# Substitutions in a minibinder against an HPr family phosphocarrier protein

The target is an HPr family phosphocarrier protein from Neobacillus vireti.

Target sequence: MIEKTFTIIDKDGIHARPAAILVSTVSKFKSEVIVEYKGKQVNLKSITSLMTLGAGEGDQIKVFVEGPDEEEAFQETEAVLKISSVVK

Starting binder sequence: NEEEEEEEELDEIMEKVIIEVIEENKEEVKEAMKEIRKKFKDESPEKLKKRARDAALAILFLHAHKKLGDEVKDIKALERLFDRLEKVYKKYLN

Structure prediction before any mutation:
């Protein structure tokens, strides 16, 4: 299991573009990818769940990745978050 | 040049798939927009409209990506698909 905390820097939080790309990217992996915000956990493979998370600029989210391909899944998840400028 | 011609051909394919996806998934989009408005009901009408549009775009993107399959694999291609989706969807809103 890999976990890391990220701080959101995007003024619109995890909006449609990064959310869609993130879900599309992680959905190809066998690992479970979970995002936690204020004690609420959502499956990153569910676009509707991600869109309802409500995390915004300045908030912290924690990403958990566990499974047979967790290293690759985590690396790709982090890459999308950073390339999309959602996080630092 | 060849790279620009290939990108134009992919854009055309993406646009055809996007239009198809919009038509095929109207009910799912409608239900998701309804759930978003319910979840964030205390926000301003402008914010709710933006959140509902975001949900529609995200859902339609996933369906379009599924139909395109191996033609859209990396982040650059995903970003291009989203750009195209946004342009086509804006046309449906107007």
């Amino acid at each position: 299991m890999i976990e890391k905390t990220f701080t959101i820097i995007d003024k619109d939080g995890i909006h449609a573009r990064p959310a869609a790309i993130l879900v599309s990217t992680v959905s190809k992996f066998k690992s479970e990818v979970i995002v936690e915000y204020k004690g609420k956990q959502v499956n990153l493979k569910s676009i509707t769940s991600l869109m309802t998370l409500g995390a915004g600029e300045g908030d912290q989210i924690k990403v958990f990745v566990e499974g047979p391909d967790e290293e690759e899944a985590f690396q790709e998840t982090e890459a999308v978050l950073k390339i999309s400028s959602v996080v630092k | 040049n060849e790279e620009e011609e290939e990108e134009e051909e992919l854009d055309e394919i993406m646009e055809k798939v996007i239009i198809e996806v919009i038509e095929e998934n109207k009910e799912e989009v409608k239900e998701a927009m309804k759930e978003i408005r319910k979840k964030f009901k205390d926000e301003s009408p402008e914010k709710l409209k933006k959140r509902a549009r975001d949900a529609a775009l995200a859902i339609l993107f996933l369906h379009a990506h599924k139909k395109l399959g191996d033609e859209v694999k990396d982040i650059k291609a995903l970003e291009r698909l989203f750009d195209r989706l946004e342009k086509v969807y804006k046309k449906y809103l107007n």

Nothing here is measured in a laboratory: all structures are computed, and each effect is judged by a prediction model's score for the interface.

## D54P and D83M

This candidate is expected to be a far weaker binder than the starting sequence. In the binder's second helix, Pro54 still touches target Ala16, but proline lacks the backbone hydrogen that helices rely on. In the third helix, Met83 gives up the salt bridge to target Arg17, and binder Glu86 loses its bridge too. Either substitution could be responsible.

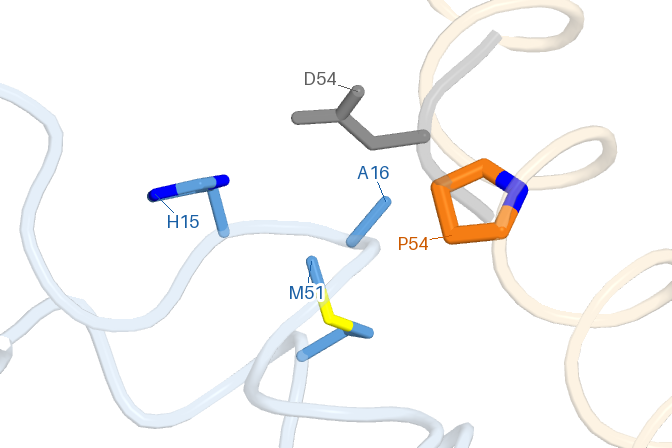
D54P near target His15, Ala16 and Met51, with the old side chain gray, the new one orange and target residues blue. In every panel, a dashed line is a polar contact in that particular model; the text follows the consensus of the predictions, so the two can differ.

## I75Y and L78M

Together, these third-helix substitutions are predicted to be beneficial. Ile75 lies against target Val80 and Ile83, whereas Tyr75 meets Ile21 and Ile83; Met78 keeps the leucine's contact with target Ile21. The broad ring may cover this nonpolar patch better, although its contribution is not isolated. Both enter the parent sequence.

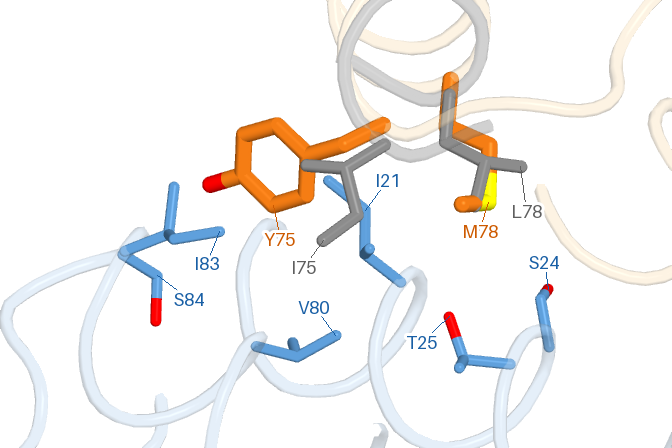
I75Y and L78M with target Ile21, Val80, Ile83 and Ser84.

## K39M, F40Y and D54P

The predicted effect is strongly negative. In the first helix, Met39 removes a positive charge near target Lys40, while Tyr40 retains target Thr52 but loses the phenylalanine's contact with Gly54. Binder Glu86 again separates from target Arg17. Proline 54 is shared with the earlier large decline, suggesting a strained helix without proving it.

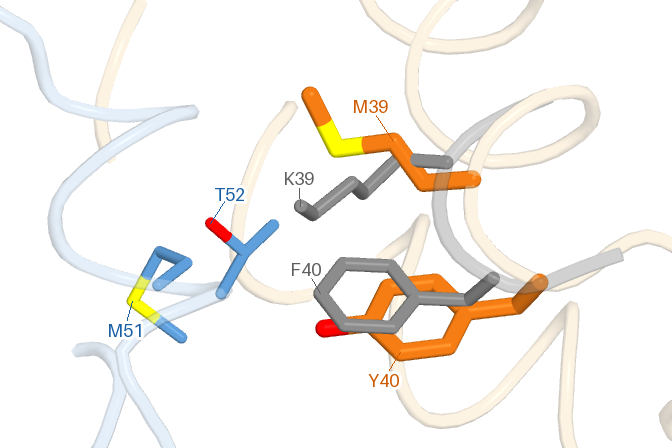
F40Y and K39M near target Met51 and Thr52, with the old binder superimposed on the new pose.

## F61W

F61W is predicted to be neutral. The larger ring in the second helix preserves contacts with target Ala20 and Ile21 and also reaches Ser24. The site apparently has room for it but does not reward the extra surface, and Phe61 stays.

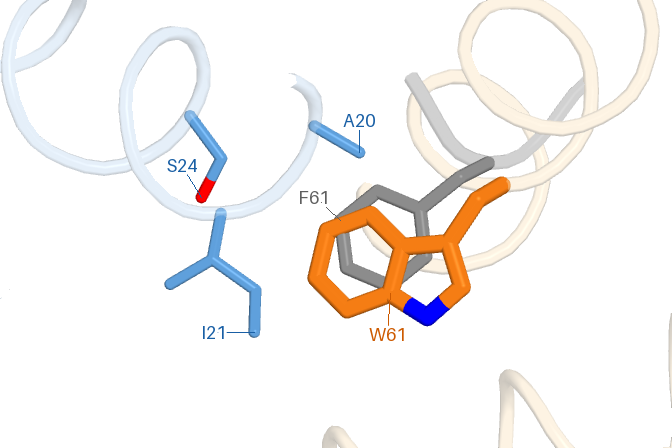
F61W beside target Ala20, Ile21 and Ser24.

## Y75H, F82I and E86I

This third-helix combination is inferior by the score. His75 keeps target Ile21 but loses Ile83. Ile82 touches only target Arg17, where phenylalanine also covers Ala16 and Ala20, and Ile86 cannot form the glutamate's salt bridge to Arg17. Reduced coverage by the two smaller side chains is a plausible cause.

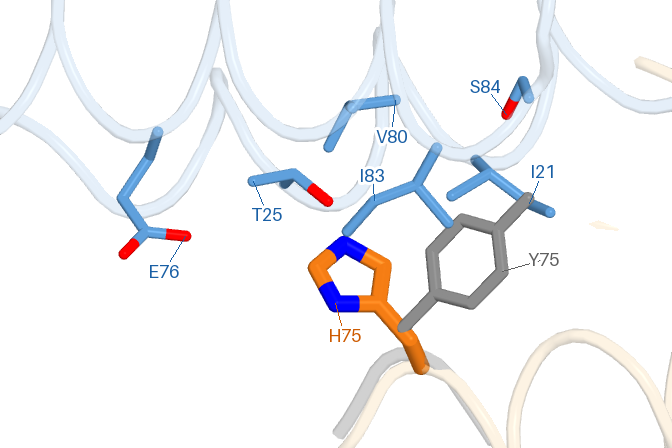
Y75H with target Ile21, Val80 and Ile83.

## A55M

A55M is predicted to be helpful and is carried forward. Ala55, in the second helix, only grazes target Met51, while methionine rests against both Met51 and Thr48. Its long, flexible, nonpolar side chain probably fills space that alanine leaves empty.

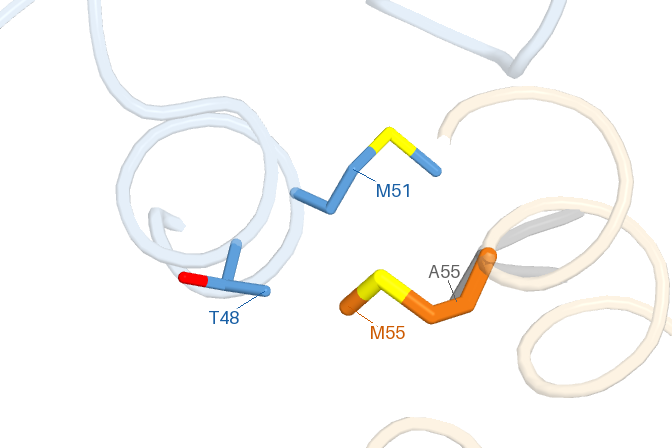
A55M against target Thr48 and Met51.

## E46K

The score is essentially unchanged by E46K. Neither side chain at this second-helix position makes lasting contact with the target, which likely explains why reversing the charge matters so little. The parent sequence keeps Glu46.

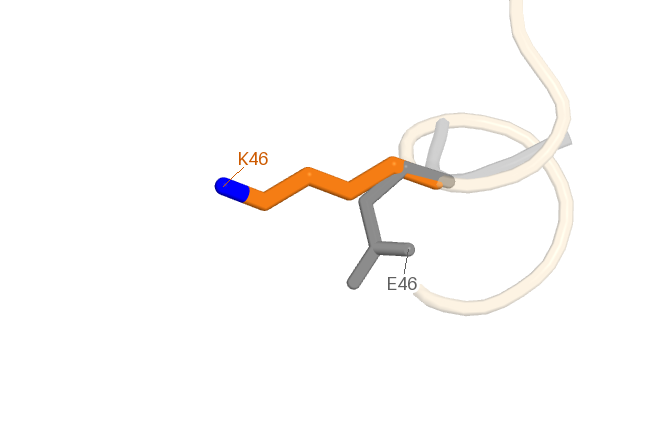
E46K, with no target residue close enough to be drawn.

## A58L and E86W

With this pair, the candidate is expected to be a weaker binder. Ala58, in the second helix, sits against target Ile47, whereas leucine meets Ala20 and Met51 instead. Trp86 loses the bridge to target Arg17 and finds no replacement. The leucine may be too bulky for so close an approach, but the two effects are not separated.

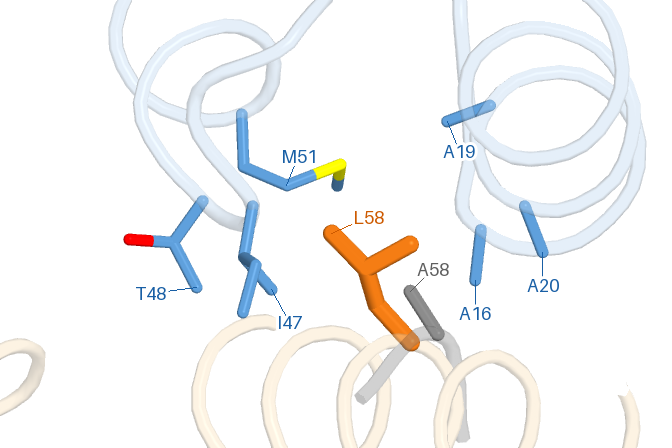
A58L among target Ala20, Ile47 and Met51.

## I36A and E86I

These substitutions are predicted to be harmless, but are not adopted. Ala36, in the first helix, loses the contact with target Met51, which binder Ala58 now touches. Ile86 scarcely reaches target Arg17. The Glu86 bridge thus seems dispensable here, pointing to the accompanying substitutions in the earlier declines involving position 86.

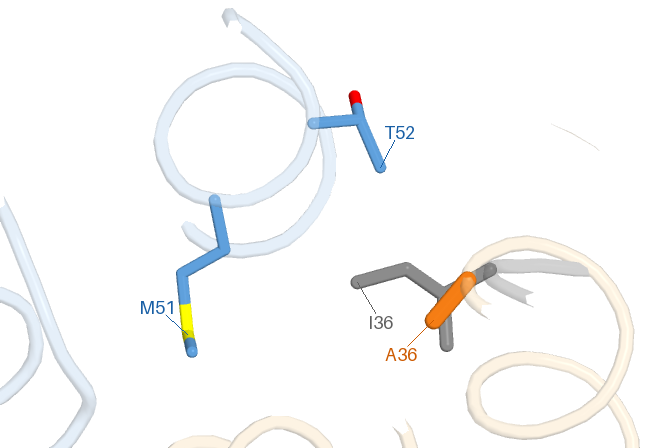
I36A near target Met51 and Thr52.

## F40L and A58L

The pair is far inferior by the score. Leu40 loses the phenylalanine's contacts with target Thr52 and Gly54. Leu58 touches target Ala19, Ala20 and Met51 as well as Ile47, yet binder Phe61 parts from target Ile21. Leucine may act as a wedge, with the missing ring at position 40 possibly adding to the cost.

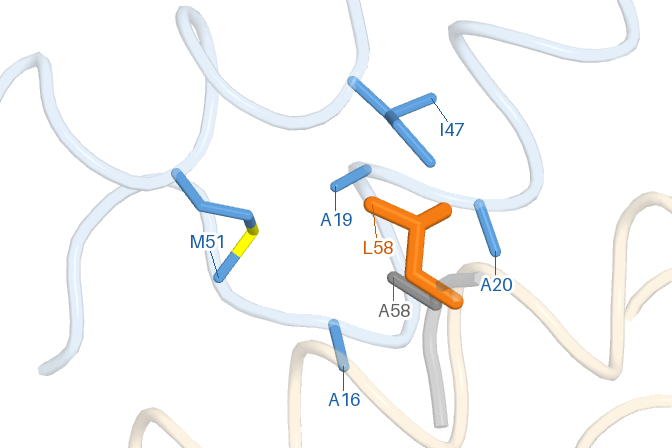
A58L surrounded by target Ala19, Ala20, Ile47 and Met51.

## K39I and D83E

Neither a positive nor a negative effect is predicted, and the parent sequence stands. Ile39 keeps the contact with target Thr52 and removes the like charge near target Lys40, without evident benefit. Glu83 preserves the salt bridge to target Arg17, suggesting that either acidic side chain can serve.

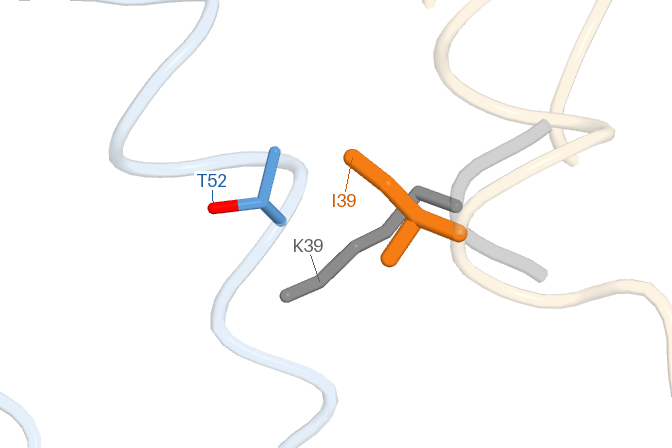
K39I next to target Thr52.

## A58G, F61W and F82Y

This combination is predicted to be deleterious. Gly58 barely reaches target Ile47, and glycine tends to destabilize helices. Tyr82 retains target Ala16 and Arg17 but loses Ala20, while Trp61 again adds Ser24. Since F61W alone is neutral, the glycine and tyrosine are the likelier causes.

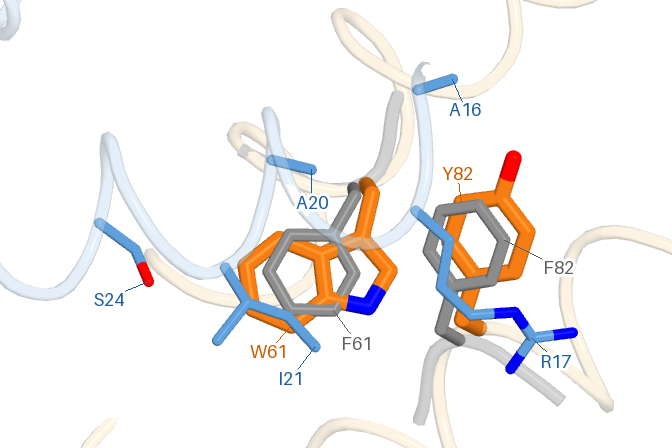
F61W and F82Y with target Ala16, Arg17, Ala20, Ile21 and Ser24.

## I36V, M55D and D83N

A much weaker binder is expected from these substitutions. Val36 loses target Met51, a loss tolerated earlier with alanine. Asp55 largely abandons the methionine's packing on target Thr48 and Met51 and puts a charge beside nonpolar surface. Asn83 reduces the salt bridge with target Arg17 to a hydrogen bond. The last two changes probably matter most.

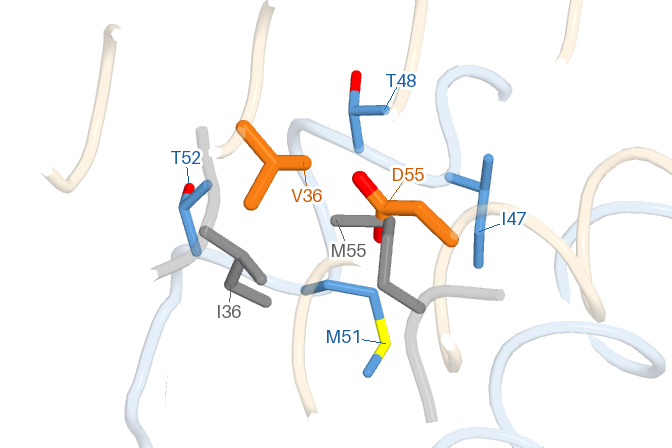
M55D and I36V near target Thr48, Met51 and Thr52.

## L62V, E79S and K90H

This candidate is superior by the score and becomes the parent sequence. Val62, in the second helix, keeps target Val23 and Ile47 but releases Ser24. In the third helix, Ser79 trades the glutamate's salt bridge to target Arg17 and contact with Ile21 for hydrogen bonds to Arg17, one involving backbone. Position 90 remains without steady target contact.

Binder Ala58 and Ile59 now reach target Met51 and Thr48, respectively, although binder Phe82 loses target Ala20 and binder Lys39 loses target Thr52. The shorter side chains may let the helices settle closer, but no single substitution can be credited.

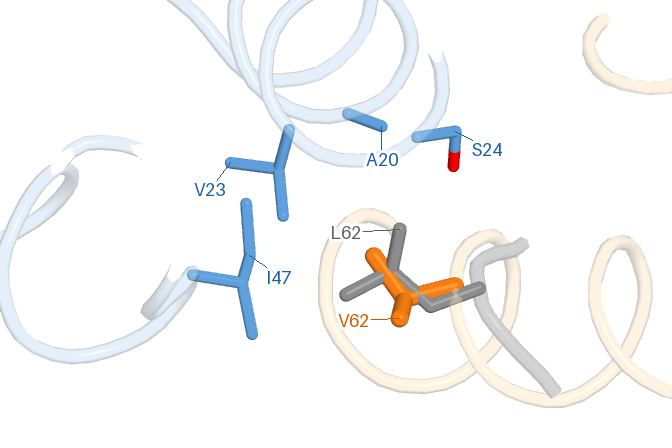
L62V beside target Val23, Ser24 and Ile47.

## E7Q, A52E and F61H

The set is predicted to be neutral and is not retained. Binder positions 7 and 52 make no persistent target contact before or after. His61 holds target Ala20 but loses Ile21, so this site appears to accept a smaller, more polar ring.

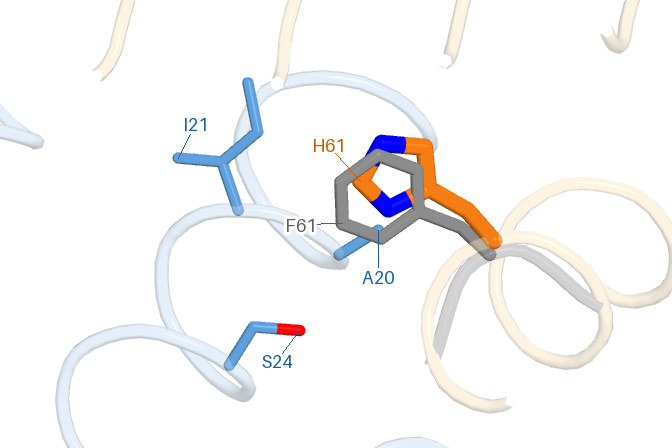
F61H near target Ala20, Ile21 and Ser24.

## N1S and E35K

No appreciable effect is predicted, so the parent sequence is kept. Neither the binder's first residue nor position 35 in its first helix engages the target steadily in either form. Binder Lys39 regains contact with target Thr52, to no apparent advantage.

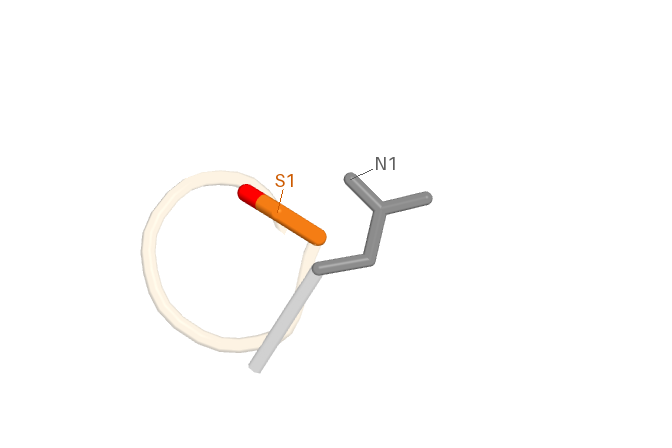
N1S, with no target residue near enough to be shown.

## The final design

The best design carries A55M, L62V, I75Y, L78M, E79S and K90H. It is expected to be a far stronger binder than the starting sequence, and its interface is predicted with confidence.

Final binder sequence: NEEEEEEEELDEIMEKVIIEVIEENKEEVKEAMKEIRKKFKDESPEKLKKRARDMALAILFVHAHKKLGDEVKDYKAMSRLFDRLEKVYHKYLN

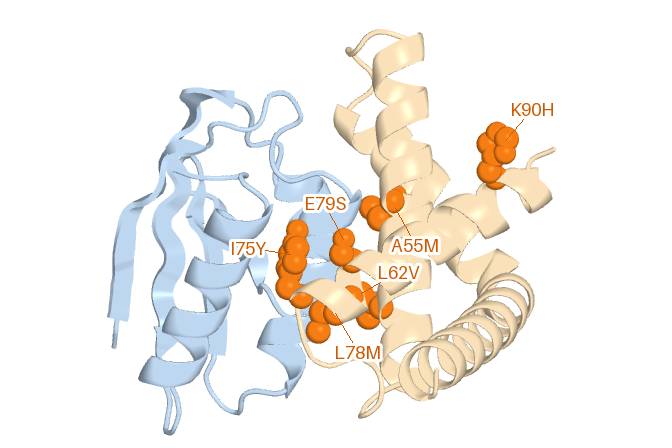
The final complex, with the target pale blue, the binder pale orange and side chains that differ from the start as orange spheres.

## What the target wants from a binder

The predictions favor nonpolar coverage of the target's helices. Binder Met55, the one gain isolated by a single substitution, covers target Thr48 and Met51, with small Ala58 and Val62 against target Ile47. Binder Tyr75 and Met78 cover target Ile21, and the tyrosine extends to Ile83 and Ser84. Phenylalanine is favored at binder position 82, over target Ala16 and Arg17, and at position 40, over target Thr52 and Gly54. Binder position 61 tolerates rings of several sizes.

Target Arg17 is the polar focus, and the favored arrangement offers it hydrogen bonds from binder Ser79 and an acidic side chain at position 83. The bridge from binder Glu86 appears optional.

The predictions disfavor binder candidates with proline at 54, aspartate at 55, leucine or glycine at 58, an uncharged residue at 83, or the replacements tried for Phe40 and Phe82. All of these occur only in combination with other substitutions, so their individual costs remain inferred.